The target is an AfsR/SARP family transcriptional regulator from an unclassified Streptomyces, possibly just one domain of it. The site is a largely helical surface, rich in leucine and alanine and bordered by loops and charged side chains. Against it lies a 67-residue minibinder with two main helices.

Target sequence: MRYLILGVTEARDERGAALPLGGMRLRALLAALALRPGRAVPVTELVADVWADELPADATAALQALVGRLRRVLGKDALTSGPGGYRLVARPEDVDLYVFERLARQGGAELEADALADAARTLRNALAVLSREVVDG

Starting binder: MSRRKSAREQAREMLRRFLRINMRPVAEALDEIEELEDDDDEERIRRLLREVLAYYERSIRVMRRLL

Predicted starting complex, target first:
Amino acid sequence: MRYLILGVTEARDERGAALPLGGMRLRALLAALALRPGRAVPVTELVADVWADELPADATAALQALVGRLRRVLGKDALTSGPGGYRLVARPEDVDLYVFERLARQGGAELEADALADAARTLRNALAVLSREVVDG
Amino acid sequence: MSRRKSAREQAREMLRRFLRINMRPVAEALDEIEELEDDDDEERIRRLLREVLAYYERSIRVMRRLL
Repeated sequence: MRYLILGVTEARDERGAALPLGGMRLRALLAALALRPGRAVPVTELVADVWADELPADATAALQALVGRLRRVLGKDALTSGPGGYRLVARPEDVDLYVFERLARQGGAELEADALADAARTLRNALAVLSREVVDG
Repeated sequence: MSRRKSAREQAREMLRRFLRINMRPVAEALDEIEELEDDDDEERIRRLLREVLAYYERSIRVMRRLL
């Protein structure tokens, strides 16, 4: 599973096909969770990210329902809940933002080591991450 | 029914705009590097790679500030 948050928020399966997120609220929830992959995000932060200044009457229940919908799209093992809030079961390498950061750092290290061909390849791969997300977004 | 973007969504949109404005010179630099691979001009390749890296490092600083 890849999570794309630099542009329009998407989740893509192993074949690269976009999963059906539907509306803006589900995309906002995914983006908030994917910004901190593998870390619990507090309910208060998720509510703020999803509803901004238009809070529902029962935000906790509304968030629970939205998480349930996201879990049905991503798979039952993609999300966990606990006292710290909700967590996307993901690693930084699953998220486009952190893939870009890693490739930029790797290309810099390769350039510092004078590995010019490797640096060029790595930095072009980093541009490819940006181009897909910025242009498509 | 959220009709407004959160502060975090607004920051992501600002980041996309910043990246889009600056992507073309980077793409041109990388295309030039690819053309120079059959050429022994390593010093020009290093200079172009440093320019690309400087753009990426600036972009990461913007990401960390906004997100």

Every complex here is a model, and every binding outcome is a prediction drawn from those models rather than a measurement. Each round makes one or more swaps in the baseline, the best design so far.

## Round 1: E34D

The binder's Glu34, in helix 1, forms a salt bridge with the target's Arg124. Shortening it to aspartate is predicted to leave binding about the same. Asp34 makes the same bridge, so either acid seems able to reach. The baseline stays.

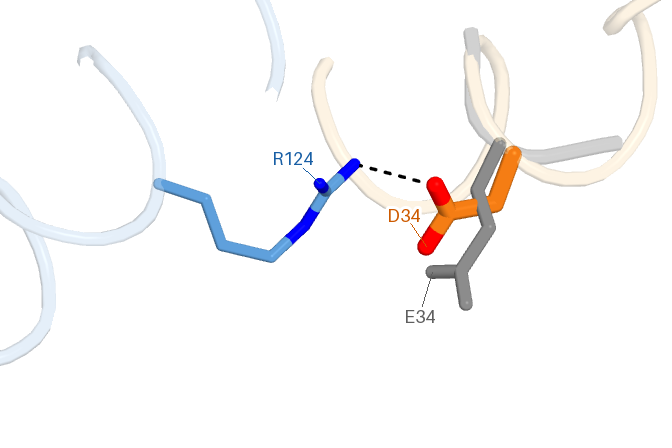
E34D beside Arg124, with the old side chain in gray, the new one in orange and the target in blue, as in all the close-ups. The close-ups each come from a single predicted structure, whose polar contacts are dashed; the text follows the consensus of the predictions, so the two can differ.

## Round 2: S2N, R16L, R46Y, L53P

The binder's Ser2, in the opening loop, grazes the target's Glu54, and Arg16 in helix 1 rests on the target's Leu6 and Gly7. In helix 2, Arg46 pairs with the target's Asp114 and leans on Leu116, while Leu53 covers the target's Gly108.

This variant is expected to be a much weaker binder and is dropped. The pose shifts. Leu16 lies against the target's Leu6 and Leu130, Tyr46 keeps only the Leu116 contact, and Asn2 and Pro53 have no steady partner. Proline is the natural suspect, since it interrupts a helix's backbone hydrogen bonds, but it is not tested alone.

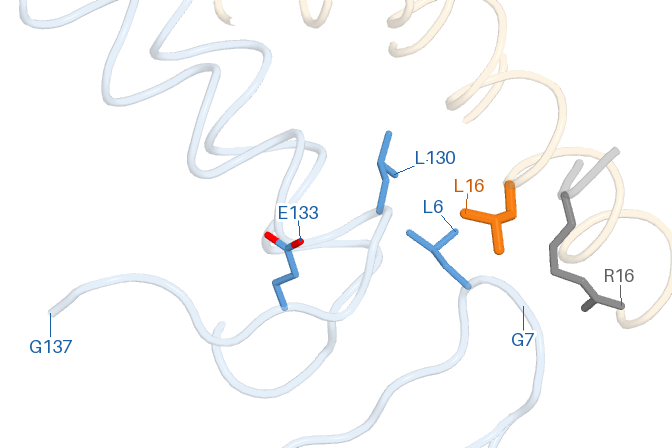
R16L with the target's Leu6, Gly7, Leu130, Glu133 and Gly137.

## Round 3: E42L

The binder's Glu42, in helix 2, lies on the target's Leu116, close to the like charge of Asp114. With leucine here, no real change in affinity is expected. Leu42 keeps the packing and removes the charge, which suggests that the repulsion costs little. The swap is not kept.

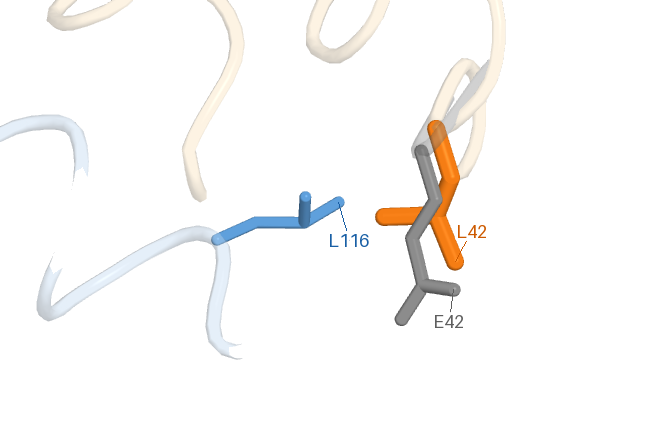
E42L next to the target's Leu116.

## Round 4: K5I, R16G, L49F, L67Q

The binder's Lys5 brushes the target's Ala52, and Arg16 rests on the target's Leu6 and Gly7. Leu49, in helix 2, sits among the target's Leu111, Leu116, Ala119 and Ala120, and the terminal Leu67 touches the target's Leu35.

Together the swaps are predicted to impair binding severely, so the baseline stands. Ile5 finds the target's Met24, Gln67 stays on Leu35, Gly16 hardly reaches its old partners, and Phe49 adds the target's Leu123. The ring may be too bulky for this patch, or glycine may loosen helix 1; the round cannot separate them.

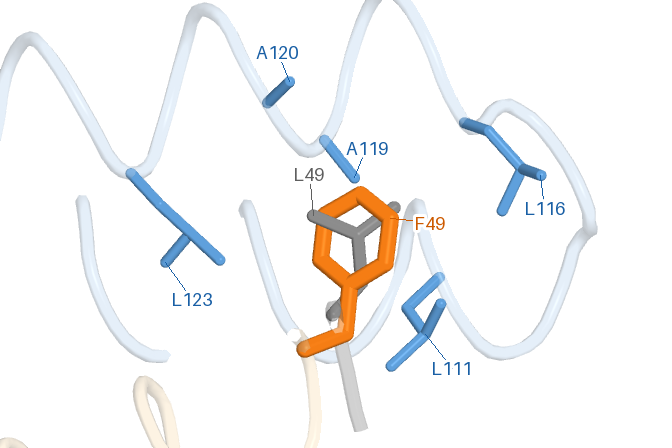
L49F among the target's Leu111, Leu116, Ala119, Ala120 and Leu123.

## Round 5: R8Y, E37I, E42A, R47A

The binder's Arg8, early in helix 1, touches the target's Leu35 and bridges to Asp49, but also sits near the positive Arg36. Glu42 lies on the target's Leu116 near Asp114. The binder's Glu37 and Arg47 have no lasting contacts.

The combination is predicted to improve binding and becomes the baseline. Tyr8 takes up new partners, hydrogen bonding to the target's Thr9 and packing against Met24, Arg27 and Ala28. Ile37 reaches the target's Ala117, Ala42 only skims Leu116, and Ala47 stays clear. Elsewhere, the binder's Glu9 meets the target's Met24, and Leu15 and Met63 close on the target's Leu6, while Arg16 lets go of Leu6 and Gly7. Added nonpolar packing and relief from like charges could both help, though no single swap can take the credit.

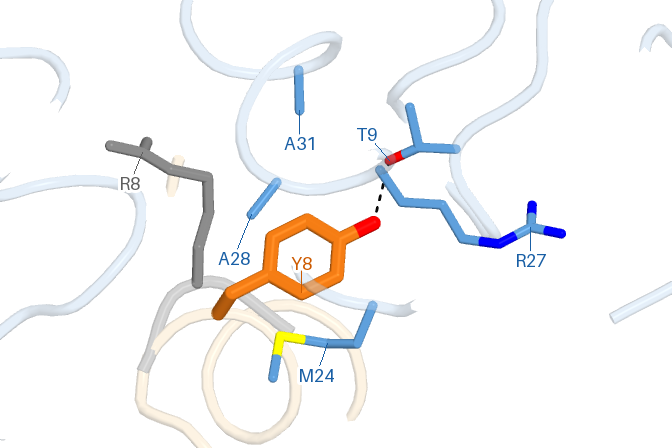
R8Y, with the old binder laid onto the new pose, beside the target's Thr9, Met24, Arg27, Ala28 and Ala31.

## Round 6: E9I

The binder's Glu9, in helix 1, now leans on the target's Met24. Isoleucine is predicted to make little difference to binding. It touches the same methionine, so the glutamate's nonpolar stem may already do what is needed. Glu9 remains.

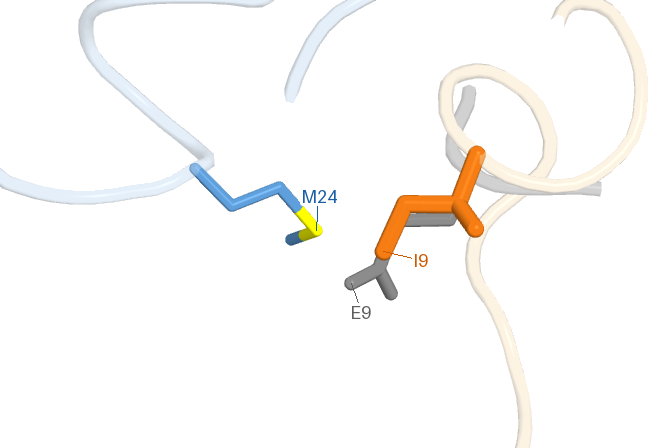
E9I against the target's Met24.

## Round 7: E9A, R12K, R20M, M23W

These all lie in helix 1. The binder's Glu9 touches the target's Met24, and Arg12 hydrogen bonds to the backbone of the target's Ile5 and Gly7. Arg20 packs on the target's Val134 and bonds to its backbone, while Met23 spans the target's Leu127, Leu130, Ser131 and Val134.

The set is expected to reduce affinity and is discarded. Ala9 and Met20 lose their partners, Lys12 holds Gly7 but not Ile5, and Trp23 retains only Leu127. Lysine probably cannot match arginine's spread of hydrogen bond donors, and rigid tryptophan may follow the surface less well than methionine. Any of these losses could contribute.

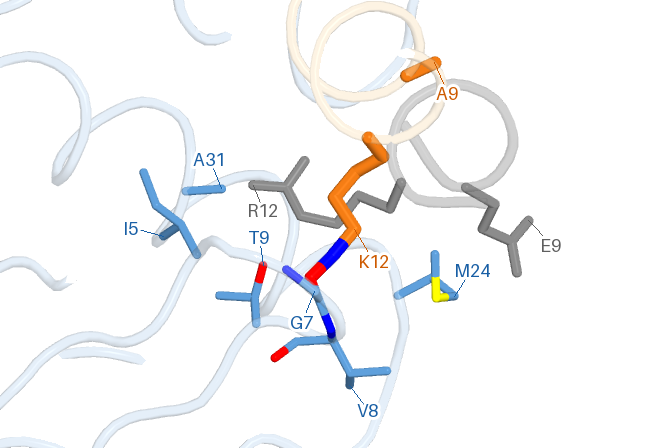
R12K and E9A with the target's Ile5, Gly7, Val8, Thr9, Met24 and Ala31.

## Round 8: R20Y

Here the binder's Arg20, with its packing and backbone hydrogen bond at the target's Val134, changes alone. Predicted binding is essentially unchanged, and the baseline holds. Tyr20 still packs on Val134 but loses the bond, while the binder's Arg16 picks up the target's Gly137. That hydrogen bond looks dispensable.

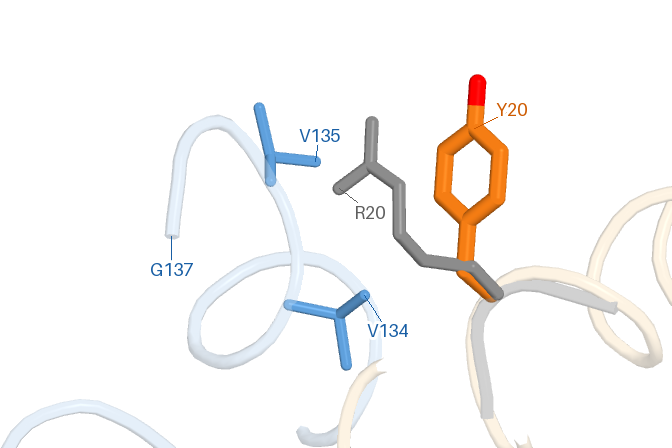
R20Y near the target's Val134, Val135 and Gly137.

## Round 9: I37W

The binder's Ile37, in helix 1, touches the target's Ala117. A tryptophan there is expected to bind about equally well. Its ring covers the target's Leu116 as well as Ala117, so this edge apparently has room for bulk without rewarding it. Ile37 is retained.

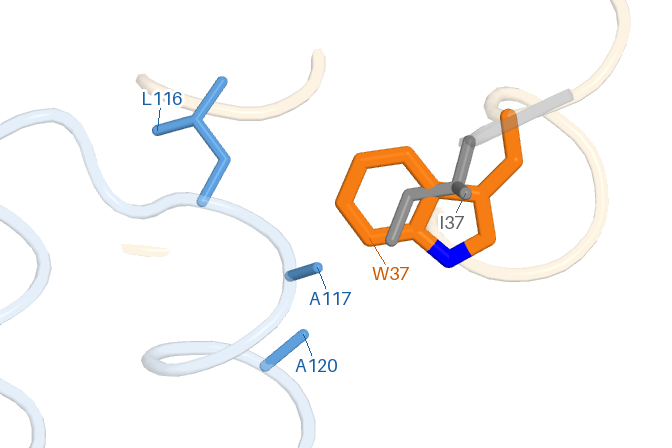
I37W beside the target's Leu116, Ala117 and Ala120.

## Round 10: D31Y

The binder's Asp31, in helix 1, shares the target's Arg124 with Glu34 through a salt bridge. The swap to tyrosine is predicted to be roughly neutral for binding, and is not adopted. Tyr31 makes no steady contact. The binder's Glu34 still pairs with the arginine, which may be enough.

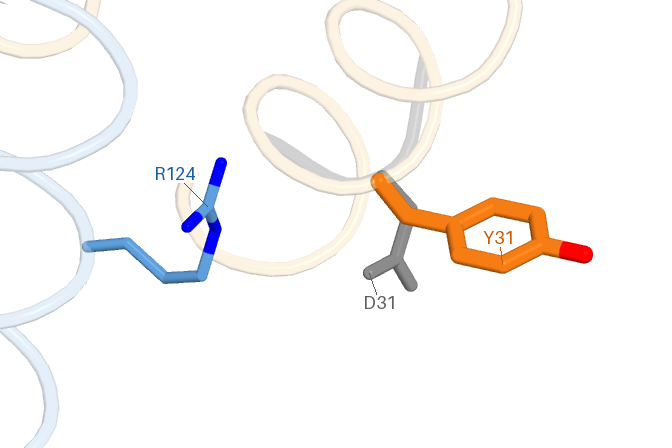
D31Y near the target's Arg124.

## Round 11: L15F, R16Q, L19M, L49M

In helix 1, the binder's Leu15 lies on the target's Leu6, Arg16 grazes the target's Val134 and Gly137, and Leu19 packs against the target's Leu130 and Val134. The binder's Leu49 occupies the patch formed by Leu111, Leu116, Ala119 and Ala120.

The result is expected to be a weaker binder and is set aside. Phe15 keeps Leu6, Gln16 makes only glancing contacts, and Met19 loses Val134. Met49 extends to the target's Leu123, but the binder's Ile45 and Arg46 come off Leu116. As with phenylalanine in round 4, a longer reach at position 49 accompanies a poorer prediction. Leucine may fit best, although both tests include other swaps, among them the loss of Arg16.

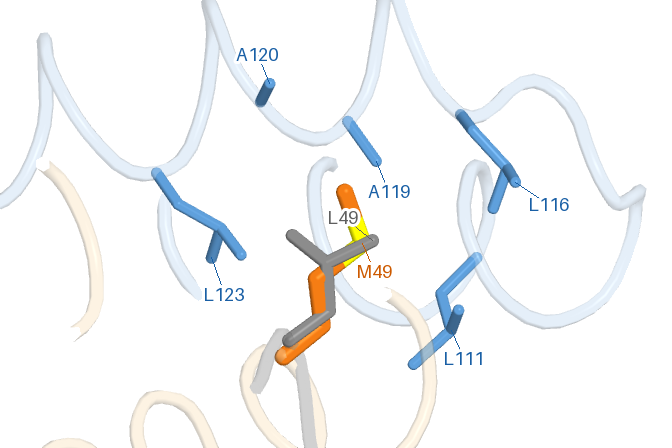
L49M among the target's Leu111, Leu116, Ala119, Ala120 and Leu123.

## Round 12: R46L

The binder's Arg46 bridges to the target's Asp114 and rests on Leu116. Replacing it with leucine leaves the expected affinity much as it was. Leu46 gives up both contacts and packs on the target's Leu111, while the binder's Arg16 gains a backbone hydrogen bond to Gly137. Either the bridge is worth little or the new contacts offset it. The baseline is unchanged.

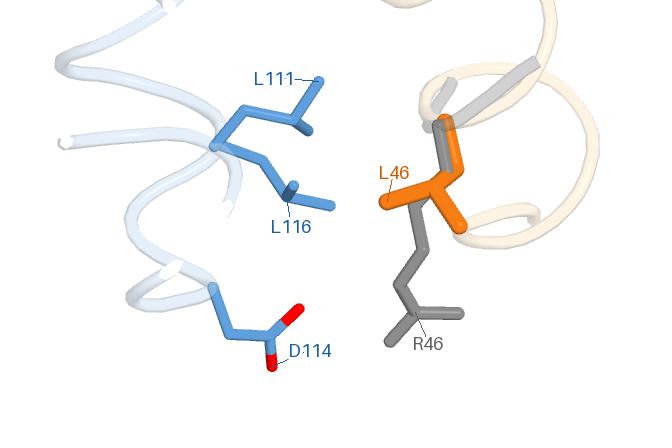
R46L with the target's Leu111, Asp114 and Leu116.

## Round 13: R46K

The same binder arginine, paired with the target's Asp114 and lying on Leu116, now becomes lysine. Binding is predicted neither to improve nor to suffer appreciably. Lys46 preserves both contacts and adds the target's Leu111. Arginine, lysine and leucine all offer a nonpolar stretch, which may be all this position needs. Arg46 stays.

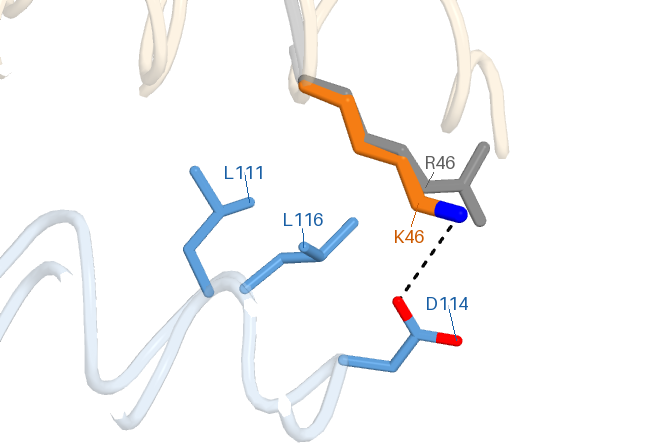
R46K with the target's Leu111, Asp114 and Leu116.

## Round 14: V26A, L30Y, R46M, Y56F

The binder's Val26 touches the target's Leu127, and Leu30 lies across the target's Leu123, Arg124 and Leu127. Arg46 contacts Asp114 and Leu116 as before. From helix 2, Tyr56 nestles among the target's Phe100, Ala104, Leu123, Ala126 and Leu127, hydrogen bonding to the backbone of both leucines.

These swaps are expected to reduce affinity sharply and are rejected. The binder no longer settles into a reliable pose, so its contacts cannot be read. Position 46 has tolerated change, which points toward the others. Alanine would remove packing, tyrosine could crowd position 30, and Phe56 lacks the hydroxyl that can bond to the target's backbone. Their separate costs are unknown.

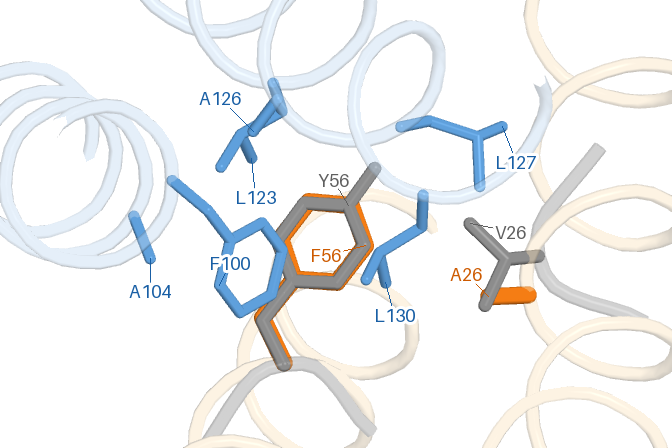
Y56F and V26A with the target's Phe100, Ala104, Leu123, Ala126, Leu127 and Leu130.

## Round 15: R4S, Y8W, L15R, R64N

The binder's Arg4, in the opening loop, bridges to the target's Asp53 and Glu54, and Arg64 in helix 2 bridges to the target's Glu101. Tyr8 bonds to the target's Thr9 and packs on Met24, Arg27 and Ala28. Leu15 covers the target's Leu6.

This group is predicted to impair binding, and none of it is carried forward. Ser4 and Asn64 lose the salt bridges, Trp8 keeps only Met24 and Ala28, and Arg15 scarcely touches the target's Ile5 to Gly7 loop. The binder's Arg12 also loses its backbone hydrogen bonds there. The cost is plausibly shared among these lost anchors.

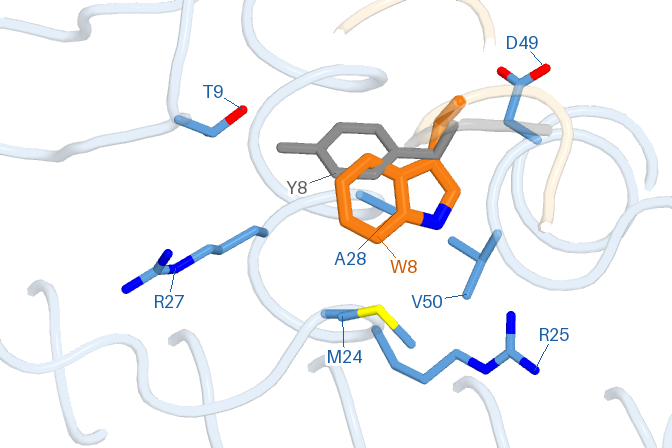
Y8W with the target's Thr9, Met24, Arg25, Arg27, Ala28, Asp49 and Val50.

## Round 16: F18H

The binder's Phe18, in helix 1, has no steady contact with the target. Histidine here is expected to enhance affinity, and this design becomes the baseline. His18 also stays clear of the target, and the binder's Met23 slips off Ser131. The contacts do not explain the gain.

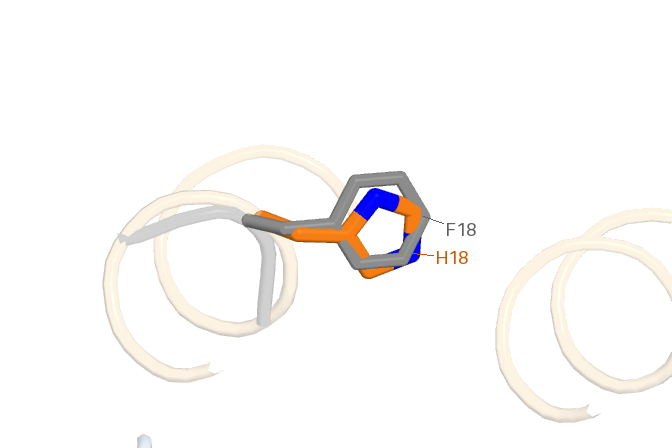
F18H, with no target residue close enough to be drawn.

## The design and its site

The best design carries R8Y, E37I, E42A and R47A from round 5, plus F18H. It has a confidently modelled interface and is expected to be a stronger binder than the starting design.

Final binder: MSRRKSAYEQAREMLRRHLRINMRPVAEALDEIEELIDDDDAERIRALLREVLAYYERSIRVMRRLL

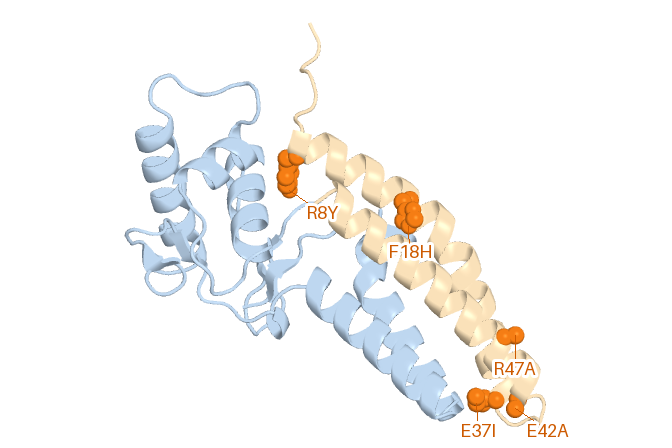
The whole final complex, with the target in pale blue, the binder in pale orange and the side chains that differ from the start as orange spheres.

The predictions favor a close-fitting nonpolar core. The binder's Leu19, Met23, Val26 and Leu30 track the target's surface from Leu123 to Val134, Leu49 fills the patch by Leu111 and Leu116, and Leu53 covers Gly108. Tyr56 combines ring packing with backbone hydrogen bonds, while Ile60 and Met63 lie against the target's Phe100.

Near the target's N-terminal loop, the favored design has tyrosine at binder position 8 to bond with Thr9, arginine at 12 to hold the backbone, and leucine at 15 over Leu6. Binder positions 9, 20, 31, 34, 37, 42 and 46 are more forgiving: single swaps there, whether adding nonpolar surface or removing a salt bridge, barely move predicted binding.

The models argue against proline or glycine within the helices, larger side chains at binder positions 23, 30 and 49, and stripping the hydroxyl from Tyr56. Each of those cautions comes from combined swaps, so each remains an inference.